The target is a signal transduction histidine kinase dimerisation/phosphoacceptor domain-containing protein from Blastopirellula.

Target sequence: MTADNGATSADAAARKEQLRQLGHDIKSYLGVVTMGFQALDGAKGDPEEFAELFGIIQEDGIKPLKQTVLDMVKLACEEE

Starting nanobody, numbered sequentially along the chain: EVQLVESGGGLVQAGGSLRLSCVASGIAVSELWIAWYRQPPGNERDWVATIMNGKDFYADSVKGRFTVSRDNAKNTLYLQMNSLEPEDTATYYCWDTLNEIWGQGTLVTVSS

The two are predicted to dock like this:
């Protein structure tokens, strides 16, 4: 432990937690995409169910996944 | 910490019914994509059913026979299995997408 370690340690811990949370979110959204495609195959004979699942994959999987990746890149570019 | 515990498996005759439970802790079943999978003997795990955005979805092989539901007060996901057939024999798992956690599984054996 060095002088002024508390503030520096708190900043490093906060950044580490942000990265952990973003990584966690990426895994979750990939899971939705994976499960969504499994369910989509089961719904291929039902156009209304197919459309509903397609929307879920896009809105609850792909779209937030894209945003989370952008947020992670932004955080990495601010690192230093 | 997230934990998933399945129960309700057993031996049942063809045409019978069983209800499986998946009790979750550390995760809200109403907010996340938790699904039922099954692994028949000597085969890979196959997706069975899920609830997504308040709507339930099923693999073709179980449509009309299986119903998924949840009880938010007990944080439990259920799989009601009716008109069971010998090919439904498998170890049934619930899966948490967020933490990549499987439960220990519960064995269902359907005799002819």
């Amino acid at each position: 432990m060095t002088a002024d370690n508390g503030a520096t340690s708190a900043d490093a811990a906060a950044r580490k937690e942000q990265l952990r949370q973003l990584g966690h979110d990426i895994k979750s959204y990939l899971g939705v995409v994976t499960m969504g495609f499994q369910a989509l195959d089961g719904a291929k004979g039902d156009p209304e169910e197919f459309a509903e699942l397609f929307g879920i994959i896009q809105e609850d999987g792909i779209k937030p996944l894209k945003q989370t990746v952008l947020d992670m890149v932004k955080l990495a570019c601010e690192e230093e | 910490e997230v934990q998933l515990v399945e129960s309700g498996g057993g031996l049942v005759q063809a045409g019978g019914s069983l209800r499986l439970s998946c009790v979750a802790s550390g995760i809200a079943v109403s907010e996340l994509w938790i699904a039922w999978y099954r692994q028949p003997p000597g085969n890979e795990r196959d997706w069975v059913a899920t609830i997504m955005n308040g709507k339930d979805f099923y693999a073709d092989s179980v449509k009309g026979r299986f119903t998924v539901s949840r009880d938010n007060a007990k944080n439990t996901l259920y799989l009601q299995m009716n008109s069971l057939e010998p090919e439904d024999t498998a170890t049934y798992y619930c899966w948490d997408t967020l933490n990549e956690i499987w439960g220990q599984g519960t064995l269902v054996t359907v005799s002819s």

All structures and effects on binding described here are computed predictions, not measurements.

The first round makes the swap Leu98Ile in the binder's CDR3, and it is predicted to be neutral. Neither this variant nor the starting design adopts a reliable pose on the target, so there are no contacts to compare. The starting design remains the baseline.

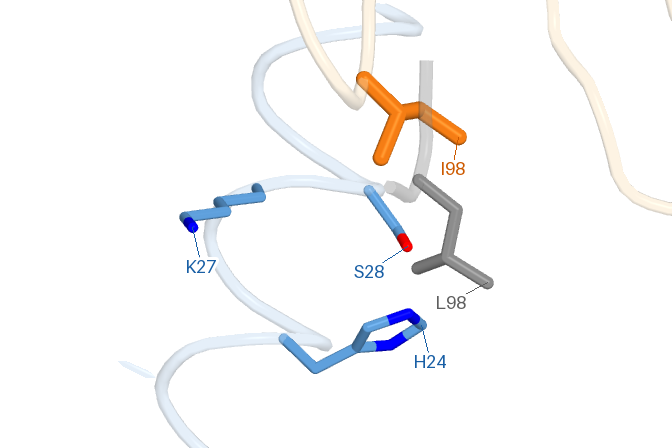
Leu98Ile beside target His24, Lys27 and Ser28, with the old side chain in gray, the new one in orange and the target's residues in blue. Here and below, any dashes link polar atoms that lie close in one sampled model; the text counts only contacts that most of the models share.

Round 2 pairs Ile34Phe in CDR1 with Lys55Thr in CDR2, and the variant ranks lower. One swap adds an aromatic ring and the other removes a positive charge, but without a dependable pose neither can be singled out. Both are dropped.

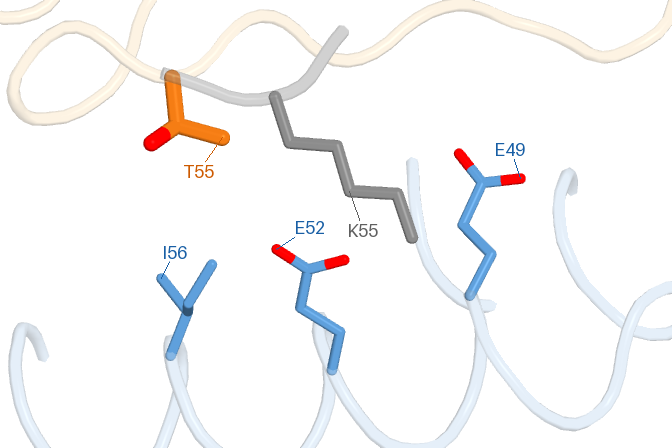
Lys55Thr with target Glu49, Glu52 and Ile56.

In round 3, Phe57Tyr in CDR2 leaves the ranking about the same. Adding a hydroxyl to the ring does not settle where the binder sits, and the baseline stands.

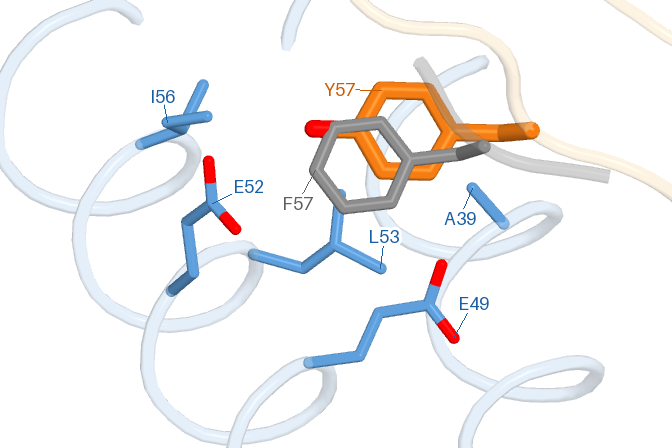
Phe57Tyr among target Ala39, Glu49, Leu53 and Ile56.

Asn53Ser, the CDR2 swap of round 4, is predicted to be neutral. The binding mode is as uncertain with a small hydroxyl as with the amide, and Asn53 stays.

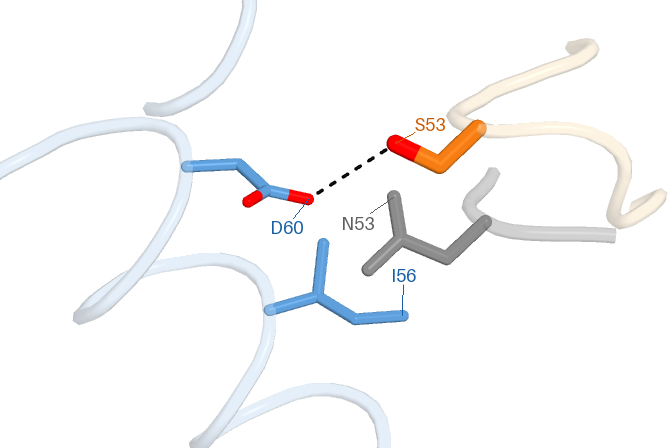
Asn53Ser near target Ile56 and Asp60.

Round 5 combines Ile34Ala in CDR1 with Leu98Val in CDR3 and ranks about level with the baseline. Trimming these hydrophobic side chains yields no well-defined complex, and neither swap is kept.

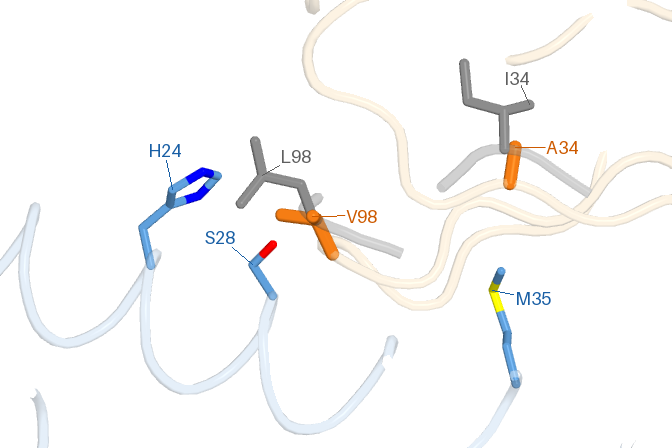
Leu98Val and Ile34Ala with target His24, Ser28 and Met35.

With Leu98Gln and Glu100Asp in CDR3, the round 6 variant is expected to bind much as the baseline does. Position 98 becomes polar and the acid at 100 shorter, yet the pose remains unresolved. The starting sequence carries on.

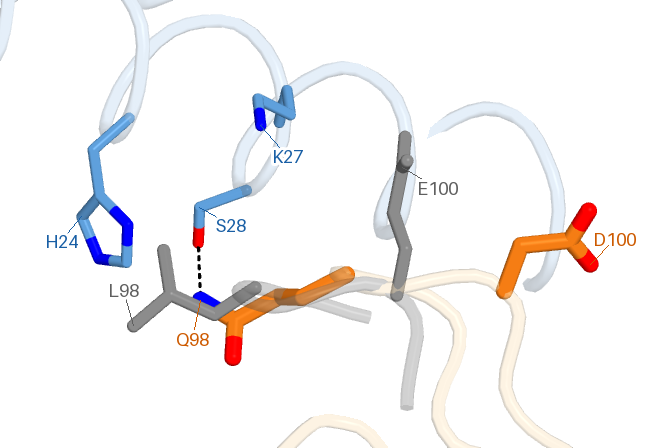
Leu98Gln and Glu100Asp alongside target His24, Lys27 and Ser28.

Round 7 introduces Ile27Met and Trp33Val in CDR1, and the result is expected to be a stronger binder. A credible pose now appears, in which binder Met27 rests against target His24 and binder Val33 covers target Gly31 and Met35. A glycine leaves a shallow patch on a helix that a partner can approach closely, and compact valine may allow a fit that tryptophan obstructed. Flexible methionine may also help, and the two effects cannot be separated. Both swaps enter the baseline.

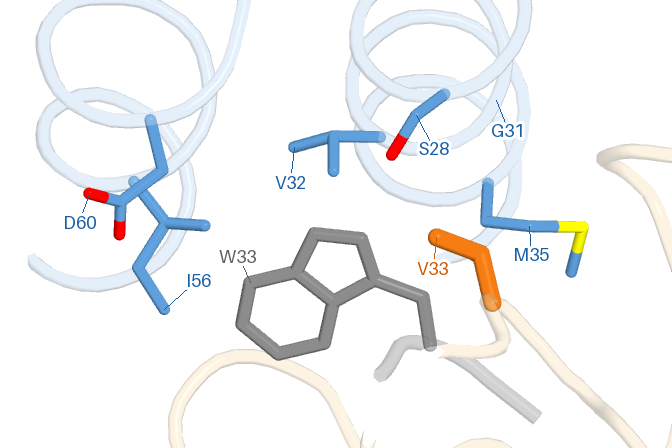
Trp33Val with target Ser28, Gly31, Val32 and Met35.

In round 8, Phe57Tyr in CDR2 and Thr97Leu in CDR3 are together predicted to be deleterious. In the baseline, binder Phe57 lies against target Glu49, Leu53 and Ile56, while binder Thr97 touches target Gly31. The variant can no longer be placed reliably. Leucine may be too bulky so near the helix, or the tyrosine hydroxyl may be costly to bury. The pair is discarded.

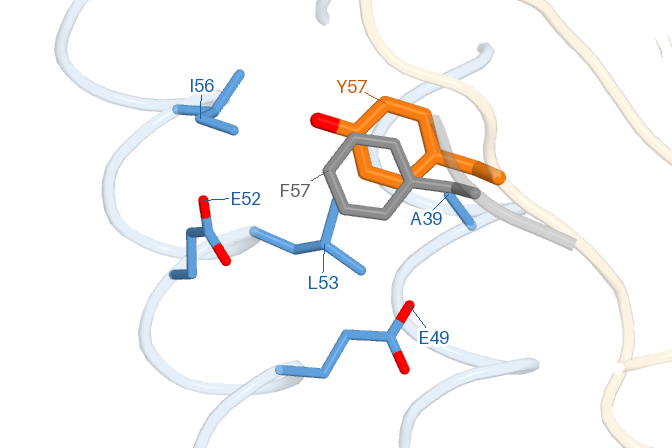
Phe57Tyr beside target Ala39, Glu49, Glu52, Leu53 and Ile56.

Round 9 tests Phe57Lys alone, and the variant is predicted to bind more weakly. Lysine might seem a match for target Glu49, but replacing the ring leaves no trustworthy pose. The likely reason is that target Leu53 and Ile56 need a broad nonpolar partner, so Phe57 is retained.

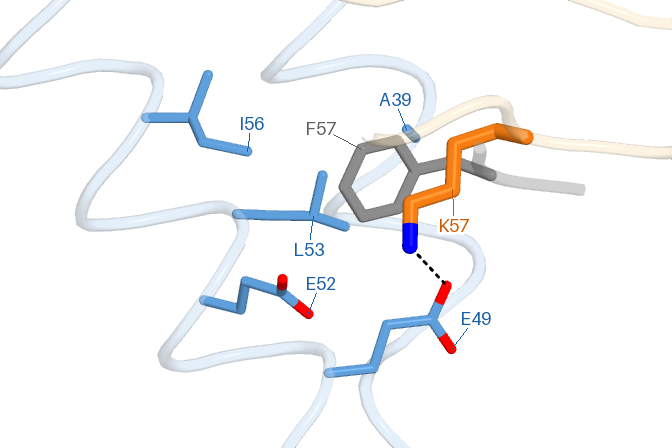
Phe57Lys among target Glu49, Glu52, Leu53 and Ile56.

Lys55Asn in CDR2 ranks lower in round 10. Binder Lys55 lies along target Glu52 and forms a salt bridge with it, whereas with asparagine the whole pose becomes doubtful. The short, neutral amide presumably lacks the reach and charge for this pairing. Lysine stays.

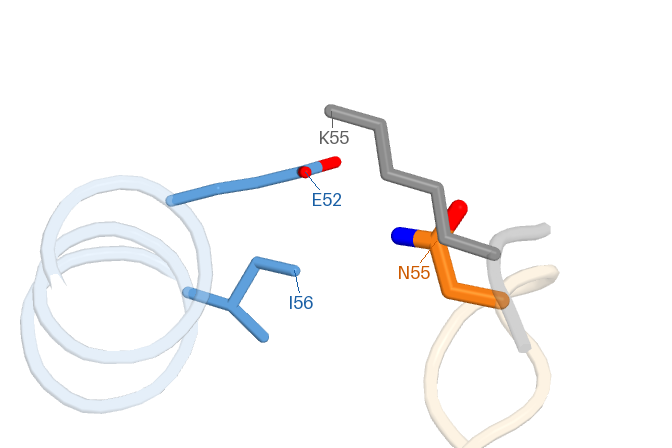
Lys55Asn near target Glu52 and Ile56.

Round 11 joins Phe57Ile to Thr97Ser, giving what is expected to be a weaker binder. The contacts of Phe57 with target Glu49, Leu53 and Ile56, and of Thr97 with target Gly31, give way to an uncertain placement. Branched isoleucine may be a poor substitute for a flat ring, although the serine could share the blame. The baseline is unchanged.

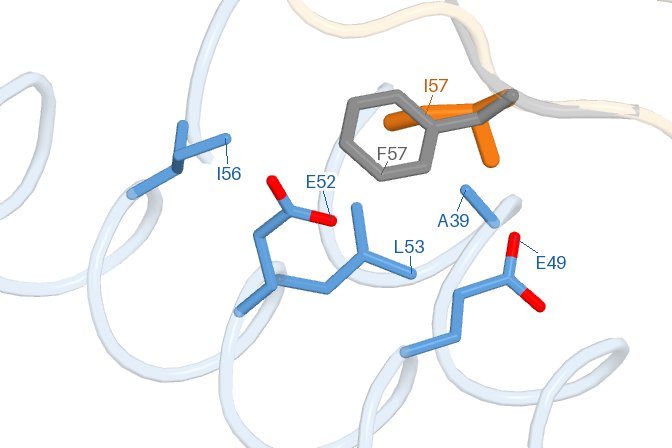
Phe57Ile, laid onto the earlier design's pose, with target Ala39, Glu49, Leu53 and Ile56.

Round 12 brings Met52Leu in CDR2, which is predicted to be beneficial. Binder Met52 touches target Val32, Met35 and Gly36, and leucine keeps only the Met35 contact. Elsewhere, the binder's framework Lys63 gains a hydrogen bond to the backbone of target Gly42. The shorter, less flexible side chain may let the binder seat better as a whole, even though it touches less itself. Leu52 is carried forward.

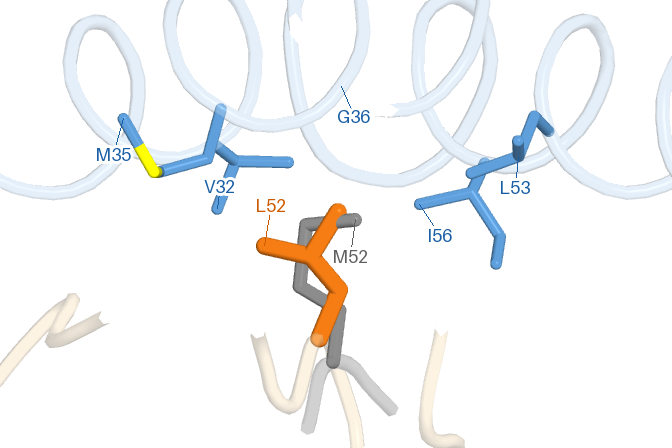
Met52Leu with target Val32, Met35, Gly36 and Ile56.

With Thr97Ala in CDR3, the round 13 design is predicted to bind more tightly. Alanine preserves threonine's contact with target Gly31. Binder Trp95 now meets target Thr34, while binder Tyr37 loses touch with target Met35. A lone methyl group plausibly suits the close approach to glycine, with no hydroxyl to bury. This design becomes the baseline.

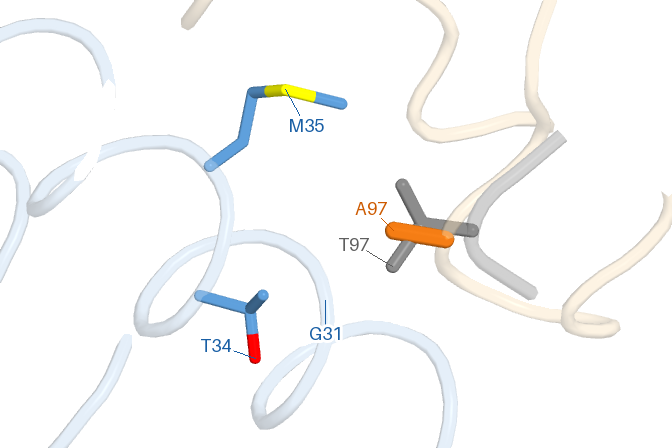
Thr97Ala beside target Gly31, Thr34 and Met35.

Round 14, with Glu31Gln in CDR1 and Leu52Ile in CDR2, ranks lower. Binder residue 31 only grazes target His24 in either form. Leu52, which in this baseline reaches target Val32 as well as Met35, gives way to an isoleucine that touches only Met35, and binder Ala97 parts from target Gly31. This suggests that branching next to the backbone fits poorly at 52, though the lost charge at 31 may also matter. Neither swap is kept.

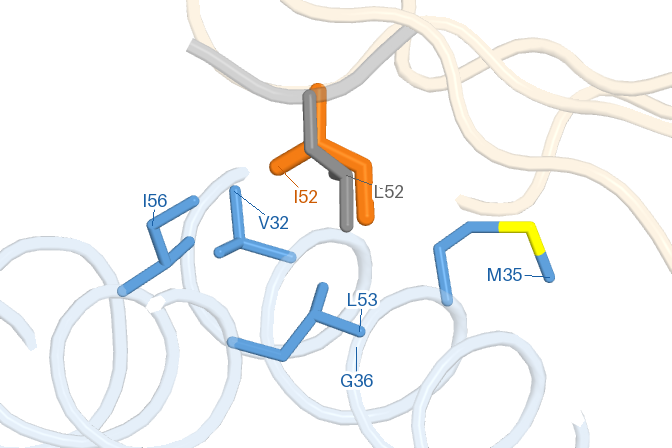
Leu52Ile among target Val32, Met35, Gly36 and Ile56.

In round 15, Met27Thr and Leu52Gly produce a variant predicted to bind far more weakly. The side chains that met target His24, Val32 and Met35 are shortened or removed, and no convincing pose remains. Glycine probably leaves a gap and loosens CDR2, while threonine may fall short of the histidine. Their shares of the loss are unknown, and both are dropped.

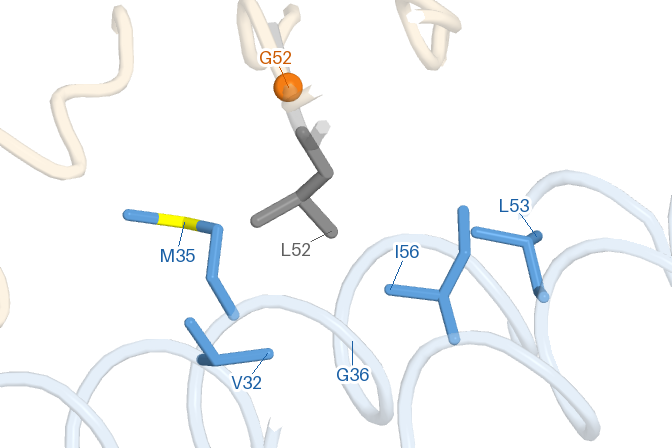
Leu52Gly, laid onto the earlier design's pose, with target Val32, Met35 and Ile56.

Round 16 combines Asp56Gly in CDR2 with Leu98Thr in CDR3, and it ranks higher. Binder Leu98 leans on target His24, Lys27 and Ser28. Threonine gives up His24, keeps the others and adds a hydrogen bond to Ser28, a sensible match for this polar stretch. Binder Asp56 only brushes target Glu49 and glycine makes no lasting contact, but removing the acid may ease charge repulsion.

Elsewhere, the backbone of binder Glu31 gains a hydrogen bond to target His24 and binder Tyr37 returns to target Met35, while binder Trp95 and Ala97 leave target Thr34 and Gly31, respectively. Neither swap can be credited alone, and both join the baseline.

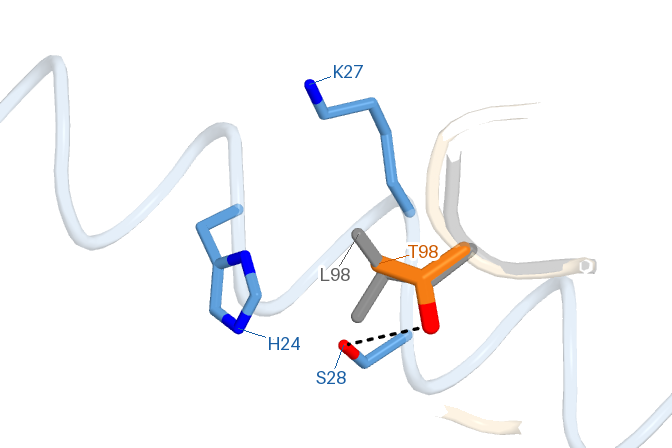
Leu98Thr with target His24, Lys27 and Ser28.

Asn53Arg, in round 17, is predicted to be neutral. Arginine replaces asparagine's hydrogen bond to target Asp60 with a salt bridge and also lies against target Ile56. Binder Trp95 regains target Thr34, while the binder's own Asp60 loses target Gly42. The cost of ordering and desolvating a long charged side chain may offset the gains, though the contacts alone do not explain the tie. Asn53 remains.

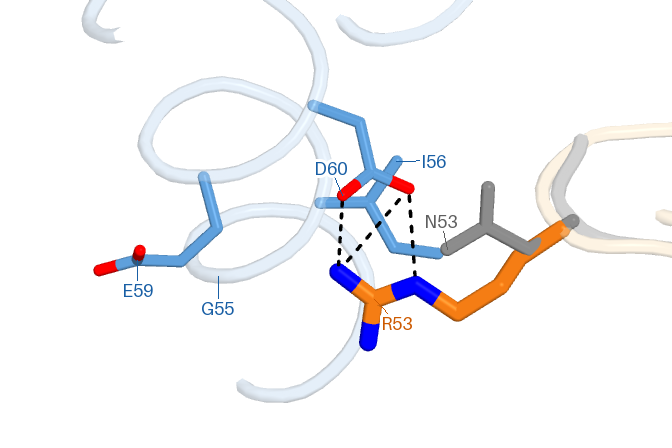
Asn53Arg near target Gly55, Ile56, Glu59 and Asp60.

Round 18 makes the adjacent CDR2 swaps Leu52Ala and Asn53Pro, and the pair is predicted to be deleterious. In the baseline, Leu52 touches target Met35 and Ile56 and Asn53 hydrogen-bonds to target Asp60, but neither replacement holds a steady contact. The binder's Tyr37 shifts from target Met35 to packing and hydrogen bonding with Gln38, and its Trp47 gains target Gly42. Meanwhile binder Phe57 and Asp60 lose target Ala39 and Gly42, respectively. Alanine seems too short to fill the site, and proline cannot donate a hydrogen bond and may distort the loop. Both are rejected.

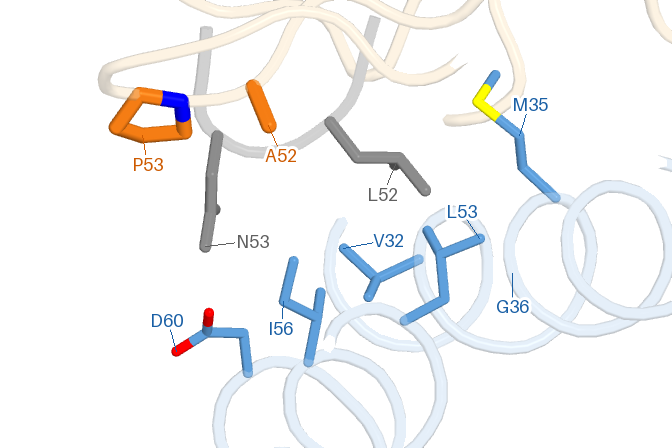
Leu52Ala and Asn53Pro with target Val32, Met35, Ile56 and Asp60.

The best design overall is that of round 16, carrying Ile27Met, Trp33Val, Met52Leu, Asp56Gly, Thr97Ala and Leu98Thr. It ranks far higher than the start and has a confidently modelled interface.

Final sequence: EVQLVESGGGLVQAGGSLRLSCVASGMAVSELVIAWYRQPPGNERDWVATILNGKGFYADSVKGRFTVSRDNAKNTLYLQMNSLEPEDTATYYCWDATNEIWGQGTLVTVSS

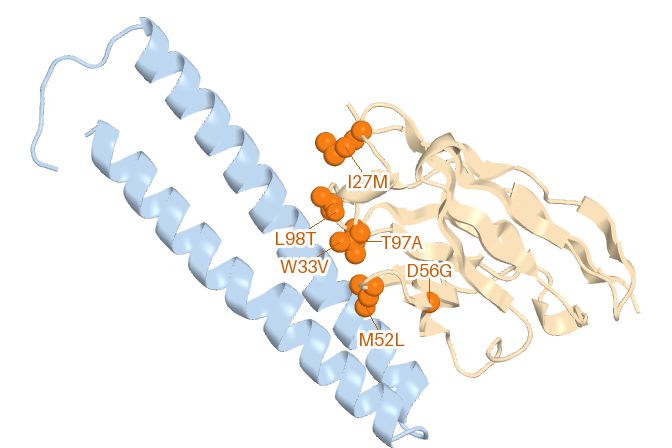
The whole final complex, with the target in pale blue, the binder in pale orange and the side chains that differ from the start as orange spheres.

The predictions favor a binder that fits closely against the target's helices around Met35, which is surrounded by binder Val33, Ala35, Tyr37, Trp47, Thr50, Leu52 and Ala97. The preferred side chains at the varied positions of this core are nonpolar and modest in size: leucine at 52, alanine at 97 and valine at 33, the last tested only together with the Met27 that meets target His24. Beside the core, position 57 does best with phenylalanine, whose ring spans target Ala39, Glu49, Leu53 and Ile56.

Around the rim, the predictions favor matched polar groups. Binder Lys55 and Lys63 pair with target Glu52 and Glu49, and asparagine or arginine at binder position 53 engages target Asp60. Binder Thr98 and Asn99 hydrogen-bond to target Ser28 and Lys27, with the benefit of Thr98 seen only alongside Gly56.

The clearest things to avoid are trading the ring at 57 for lysine and trading the charge at 55 for a short neutral group. On the less certain evidence of paired swaps, the predictions also disfavor isoleucine or a tiny residue at 52, proline at 53, and bulk at 33 or 97, where the binder approaches the helix bearing target Gly31.